# Interface edits in a minibinder against Bacillus anthracis BAMEG_4721

The starting design is a 63-residue minibinder that rests its second and third helices against a largely helical patch of the UPF0758 protein BAMEG_4721 from Bacillus anthracis. Nothing here is measured in a laboratory: all structures and outcomes are computed predictions.

Target sequence: MNGIRDVVKEEQPRERLLLEGAGSLSNRELLAVLLRTGSKEESVLKLSDKILHHFDGLRMLKDATLEELVSIHGVGVAKATQLIAAFELGRRMVRLEYQNRYSIRSPEDCATYMMEEMRFLQQEHFVCLYLNTKNQVIHRQTIFIGSLNSSIVHPREVFKEAFRRAAASIICLHNHPSGDPAPSREDIEVTKRLVECGRIIGIEVLDHIIIGDHKFVSLKEKGHI

Starting design: MSLFERLGWGESRTERERELLELVLKLFREIMDGDDSSEEERFEIAERNRPNFEEGYENFKFR

The interface centres on target Phe163, which is surrounded by binder Phe28, Ile31 and Met32 from helix 2 and Ile45, Asn49 and Phe53 from helix 3. Nearby, binder Leu27 lies against target Ile201, and binder Phe60 against target Ile200. Binder Arg48, Asn49, Asn52 and Asn59 hydrogen-bond to the target backbone at Arg164, Phe163, Ala167 and Arg199, respectively. From a loop, binder Asp35 forms a salt bridge with target Arg164.

## Round 1: D33A+F62R

With D33A+F62R in place, the binder is predicted to bind about as well as the start, which remains the running best. In the binder loop, Asp33 only grazes target Arg156, whereas Ala33 hydrogen-bonds to it through the backbone. Binder position 62 has no lasting contact in either form. Binder Arg63 gains a salt bridge with target Glu196 while binder Ile31 loses its packing on target Arg156, so gains and losses may cancel.

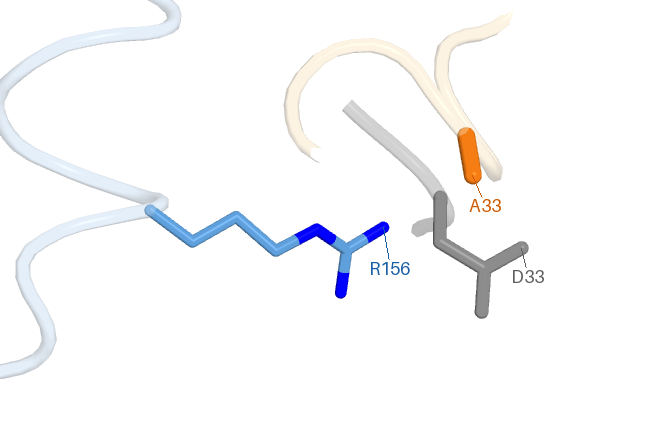
D33A beside target Arg156, with the old side chain in gray, the new one in orange and the target in blue. Throughout, dashed lines are the polar contacts of just the one model drawn; the discussion ignores those that don't recur across predictions.

## Round 2: L23R+S37L

Applied to the running best, L23R+S37L is computed to be roughly neutral for binding and is not kept. Binder position 23, in helix 2, makes no steady contact before or after, and the new loop residue Leu37 merely brushes target Arg164. The salt bridge to that arginine passes from binder Asp35 to Asp36, which suggests an exchange of similar interactions.

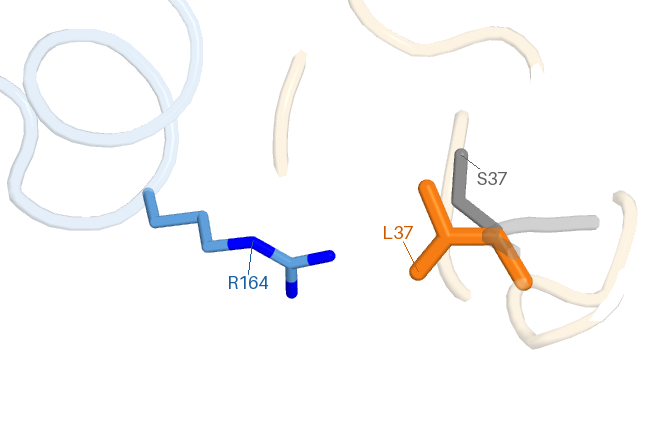
S37L with target Arg164.

## Round 3: F53L+E55R

For the F53L+E55R variant, predicted affinity rises, and it becomes the running best. In binder helix 3, Leu53 keeps the contact that phenylalanine makes with target Phe163. Binder Arg55 still lies against target Gly202 and adds a hydrogen bond to its backbone; unlike glutamate, arginine can donate to a carbonyl oxygen. Binder Ile31 also reaches target Ile201. The new bond and the adjusted packing may both contribute.

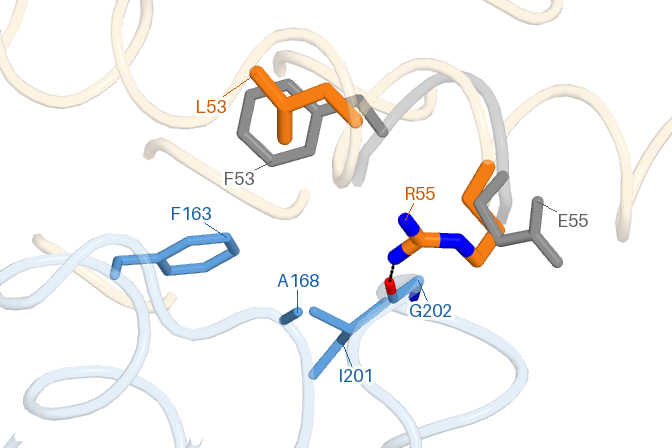
E55R and F53L with target Phe163, Ala168, Ile201 and Gly202.

## Round 4: I45W+N52F+L53I

With I45W+N52F+L53I in place, the binder is expected to bind far worse, and the edits are dropped. In the running best, binder Ile45 and Leu53 flank target Phe163, while binder Asn52 bonds to the backbone of target Ala167. The variant cannot be placed reliably, so its contacts are unknown. Phenylalanine cannot supply the asparagine's hydrogen bond, and two large rings could crowd helix 3, but no single edit can be blamed.

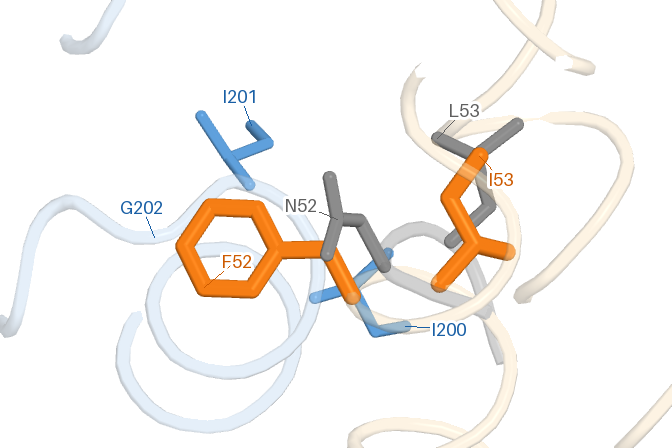
N52F and L53I with target Ile200, Ile201 and Gly202, the old binder overlaid on the new pose.

## Round 5: S37L+F60L

Applied to the running best, S37L+F60L is predicted to favor binding, and both edits are carried forward. Binder Leu60, late in helix 3, preserves the contact with target Ile200, and binder Leu37 lightly touches target Arg164. A smaller aliphatic side chain may fit the isoleucine more easily than a ring does. The neutral result with S37L in round 2 is consistent with this, although neither round isolates an edit.

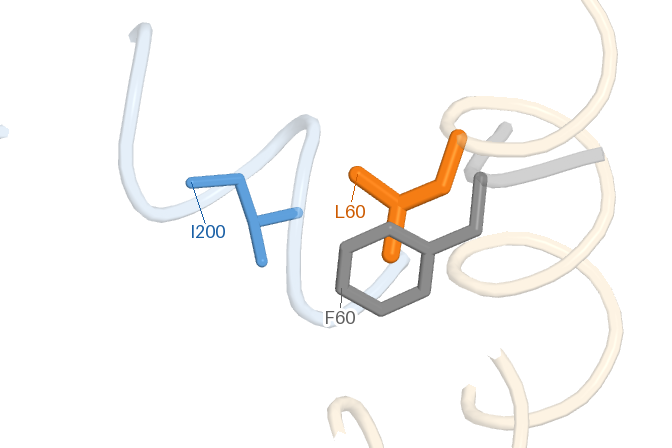
F60L with target Ile200.

## Round 6: N49M+G56W+R63K

For the N49M+G56W+R63K variant, computed affinity falls sharply, leaving the running best unchanged. Before the edits, binder Asn49 bonds to the backbone of target Phe163, binder Gly56 skims the target from Arg199 to Gly202, and binder Arg63 pairs with target Glu196. Afterwards no dependable pose emerges. Methionine lacks the amide needed for that backbone bond, and tryptophan may not fit where glycine sits so near the target.

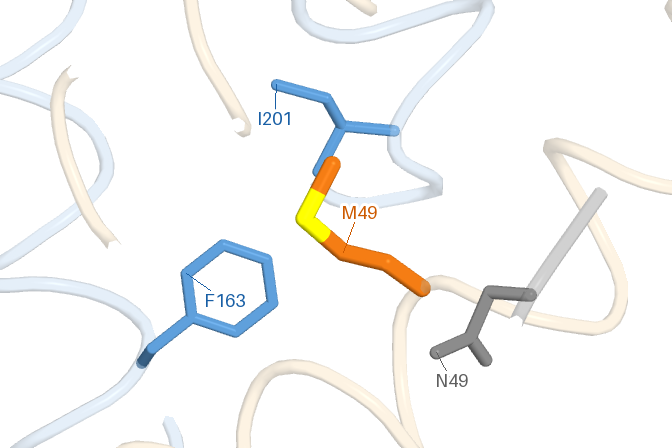
N49M with target Phe163 and Ile201, the old binder overlaid on the new pose.

## Round 7: E30Q+N59K

With E30Q+N59K in place, modelled binding is worse, and the pair is set aside. Binder position 30, in helix 2, bonds to target Arg156 through its backbone with either side chain. Binder Lys59 rests on target Arg199 but lacks the hydrogen bond that Asn59 makes to its backbone, and binder Leu60 loses hold of target Ile200. These losses, perhaps aggravated by a positive charge beside an arginine, could explain the decline.

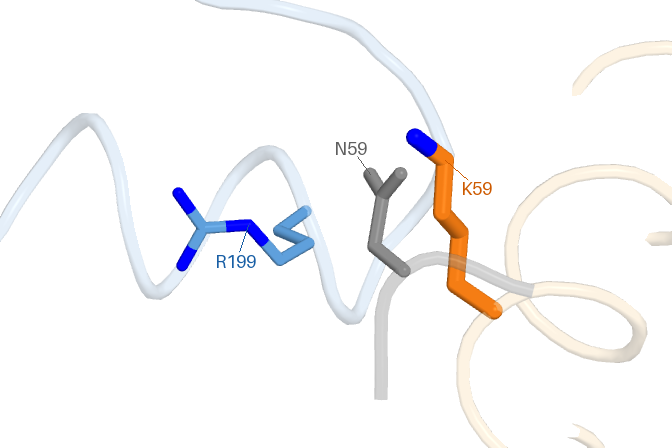
N59K with target Arg199.

## Round 8: F28L+E30F+N49A

Applied to the running best, F28L+E30F+N49A is predicted to disfavor binding strongly and is discarded. The variant's placement is too uncertain to assign contacts. Two edits alter partners of target Phe163, removing the ring of binder Phe28 and the hydrogen-bonding amide of binder Asn49. The third puts a hydrophobic ring at a binder position next to target Arg156. A poorer fit around target Phe163 is a plausible cause.

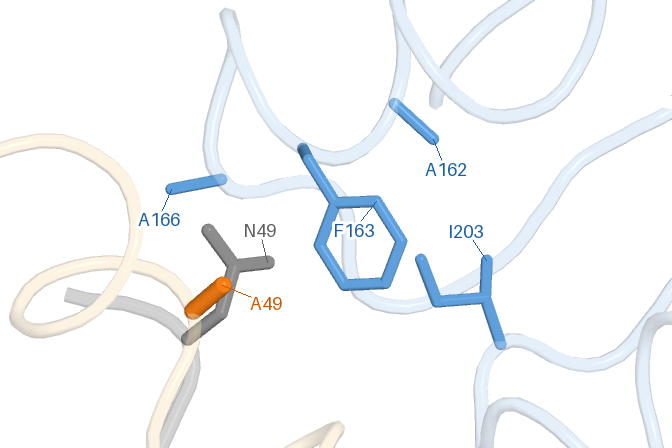
N49A with target Ala162, Phe163, Ala166 and Ile203.

## Round 9: L23R+L27V+D33A

For the L23R+L27V+D33A variant, predicted affinity rises, giving a new running best. In binder helix 2, Val27 covers target Ile200 and Ile201 as leucine does, and Arg23 just reaches target Ile200. Binder Ala33 gives up a marginal contact with target Lys160. L23R and D33A each appear in an earlier neutral pair, which hints that the compact valine suits this spot. The backgrounds differ, however, and the contacts do not clearly explain the gain.

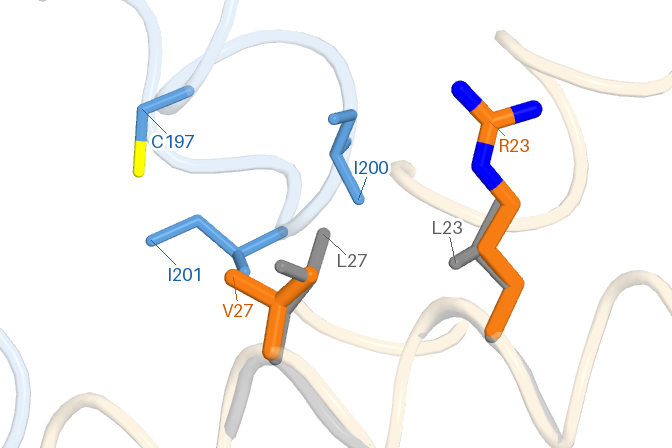
L27V and L23R with target Cys197, Ile200 and Ile201, the old binder overlaid on the new pose.

## Round 10: N49I+N59Q

With N49I+N59Q in place, the binder is computed to bind far worse, and neither edit is retained. Binder Ile49 touches target Phe163 and Ala166 but cannot make the asparagine's bond to the backbone. Binder Gln59, longer by one methylene, loses the hydrogen bonds to target Arg199 and hardly meets it. Binder Ile45 and Leu53 also come off target Phe163. New bonds from binder Arg48 and Asn52 to the target backbone apparently do not compensate.

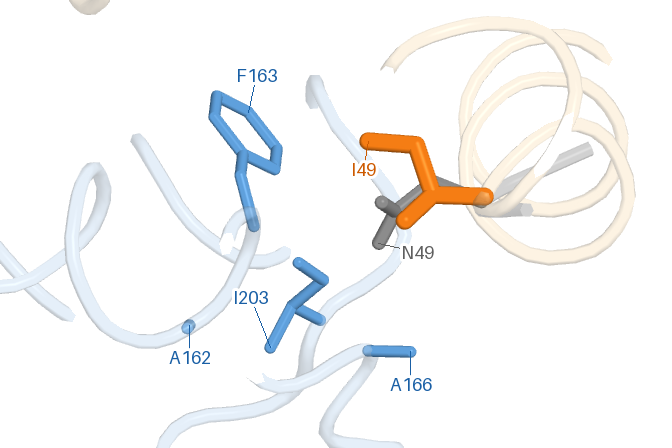
N49I with target Ala162, Phe163, Ala166 and Ile203.

## Round 11: M32Y+R48E

Applied to the running best, M32Y+R48E is expected to disfavor binding and is not adopted. Binder Tyr32 keeps methionine's contacts with target Lys160 and Phe163 and adds a bond to the lysine's backbone. Binder Glu48 rests on target Ala166, forfeiting arginine's bond to the backbone of target Arg164, and binder Ile45 leaves target Phe163. The lost donor and packing may outweigh the added bond.

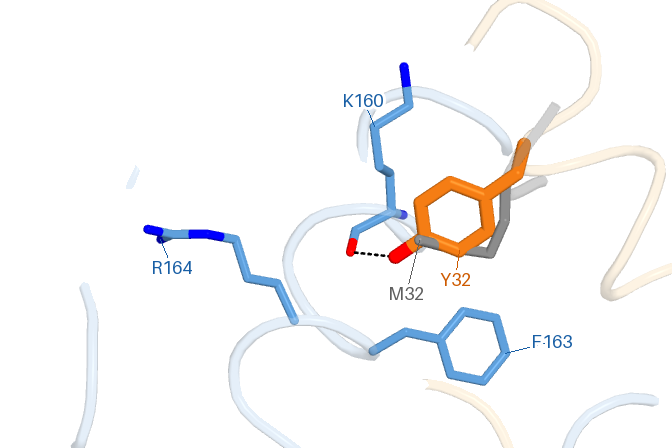
M32Y with target Lys160, Phe163 and Arg164.

## Round 12: I31W+N59D

For the I31W+N59D variant, modelled affinity falls, so the running best stands. Binder Trp31 extends to target Pro155 and Cys197 but loses target Lys160, while binder Leu53 shifts from target Phe163 to Ile201. Binder Asp59 trades backbone hydrogen bonding with target Arg199 for a salt bridge. Broader coverage and a charge pair seem to be poor substitutes for the original fit.

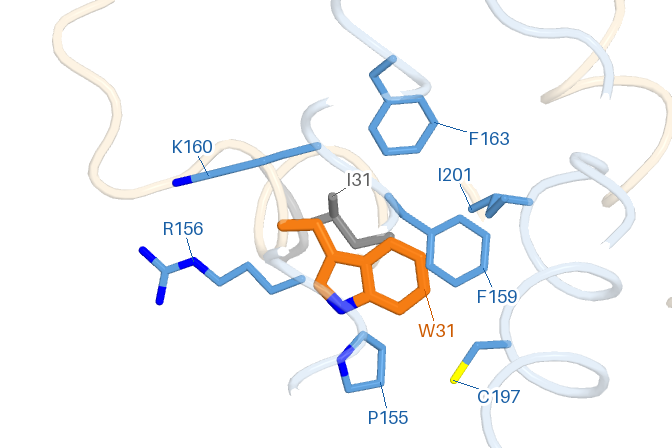
I31W with target Pro155, Arg156, Phe159, Lys160, Phe163, Cys197 and Ile201.

## Round 13: F4M+Y57F+F62R

With F4M+Y57F+F62R in place, the binder is predicted to bind slightly better, and all three edits are kept. Binder positions 4, in helix 1, and 62, in helix 3, have no stable target contact before or after. Binder Phe57 grazes target Ile200 just as tyrosine does. Binder Arg63 gains packing on target Arg199, but the edited residues' own contacts leave the small gain unexplained.

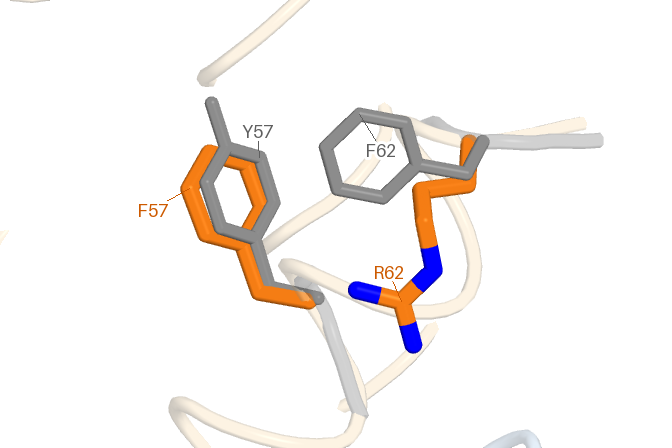
Y57F and F62R, with no target residue near enough to be drawn.

## Round 14: A46L+R62K

Applied to the running best, A46L+R62K leaves predicted binding about level and is not carried forward. Neither position in binder helix 3 engages the target steadily, with the old side chain or the new. Elsewhere, packing shifts in both directions: for example, binder Arg48 meets target Ala166, while binder Asn59 and Arg63 stop packing against target Arg199.

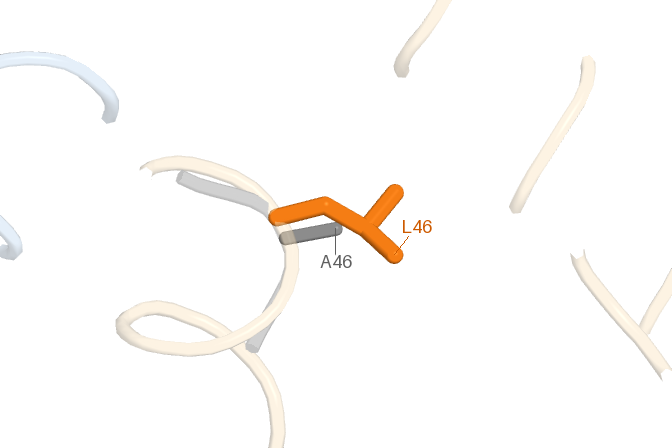
A46L, with the old binder overlaid on the new pose and no target residue near enough to be drawn.

## The combined edits

The best design overall is the round 13 variant, which carries F4M+L23R+L27V+D33A+S37L+F53L+E55R+Y57F+F60L+F62R. It is predicted to bind far better than the start, and its interface is modelled with confidence.

Final design: MSLMERLGWGESRTERERELLERVLKVFREIMAGDDLSEEERFEIAERNRPNLERGFENLKRR

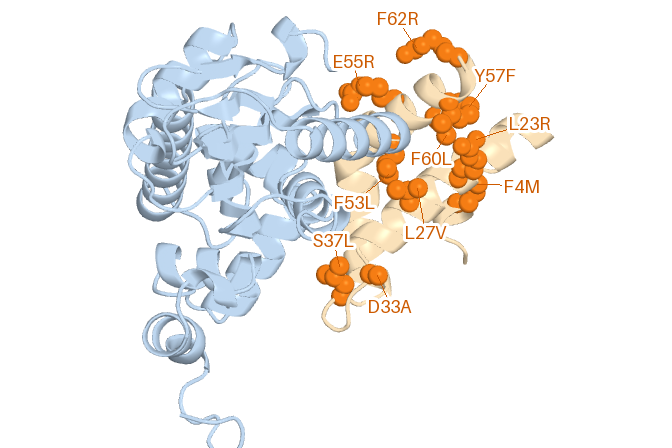
The final complex, with the target in pale blue, the binder in pale orange and side chains that differ from the start as orange spheres.

## What the predictions favor

The predictions favor a hydrophobic cup around target Phe163, built from binder Phe28, Ile31, Met32, Ile45 and Leu53. Modest aliphatic side chains, binder Val27 and Leu60, suit the neighbouring patch at target Ile200 and Ile201.

They also favor a row of hydrogen-bonding side chains along binder helix 3, facing the target backbone: arginine at positions 48 and 55, and asparagine at 49, 52 and 59. Binder Arg63 adds a salt bridge with target Glu196. Every variant that replaces binder Asn49 is predicted to bind far worse, and every one that replaces Asn59 also loses ground, although other edits always accompany these.

The predictions argue against replacing those side chains, even to gain a salt bridge, and against tryptophan at binder positions 31, 45 and 56, again on the evidence of combined edits. Rounds confined to positions with little or no target contact change predicted binding slightly at most.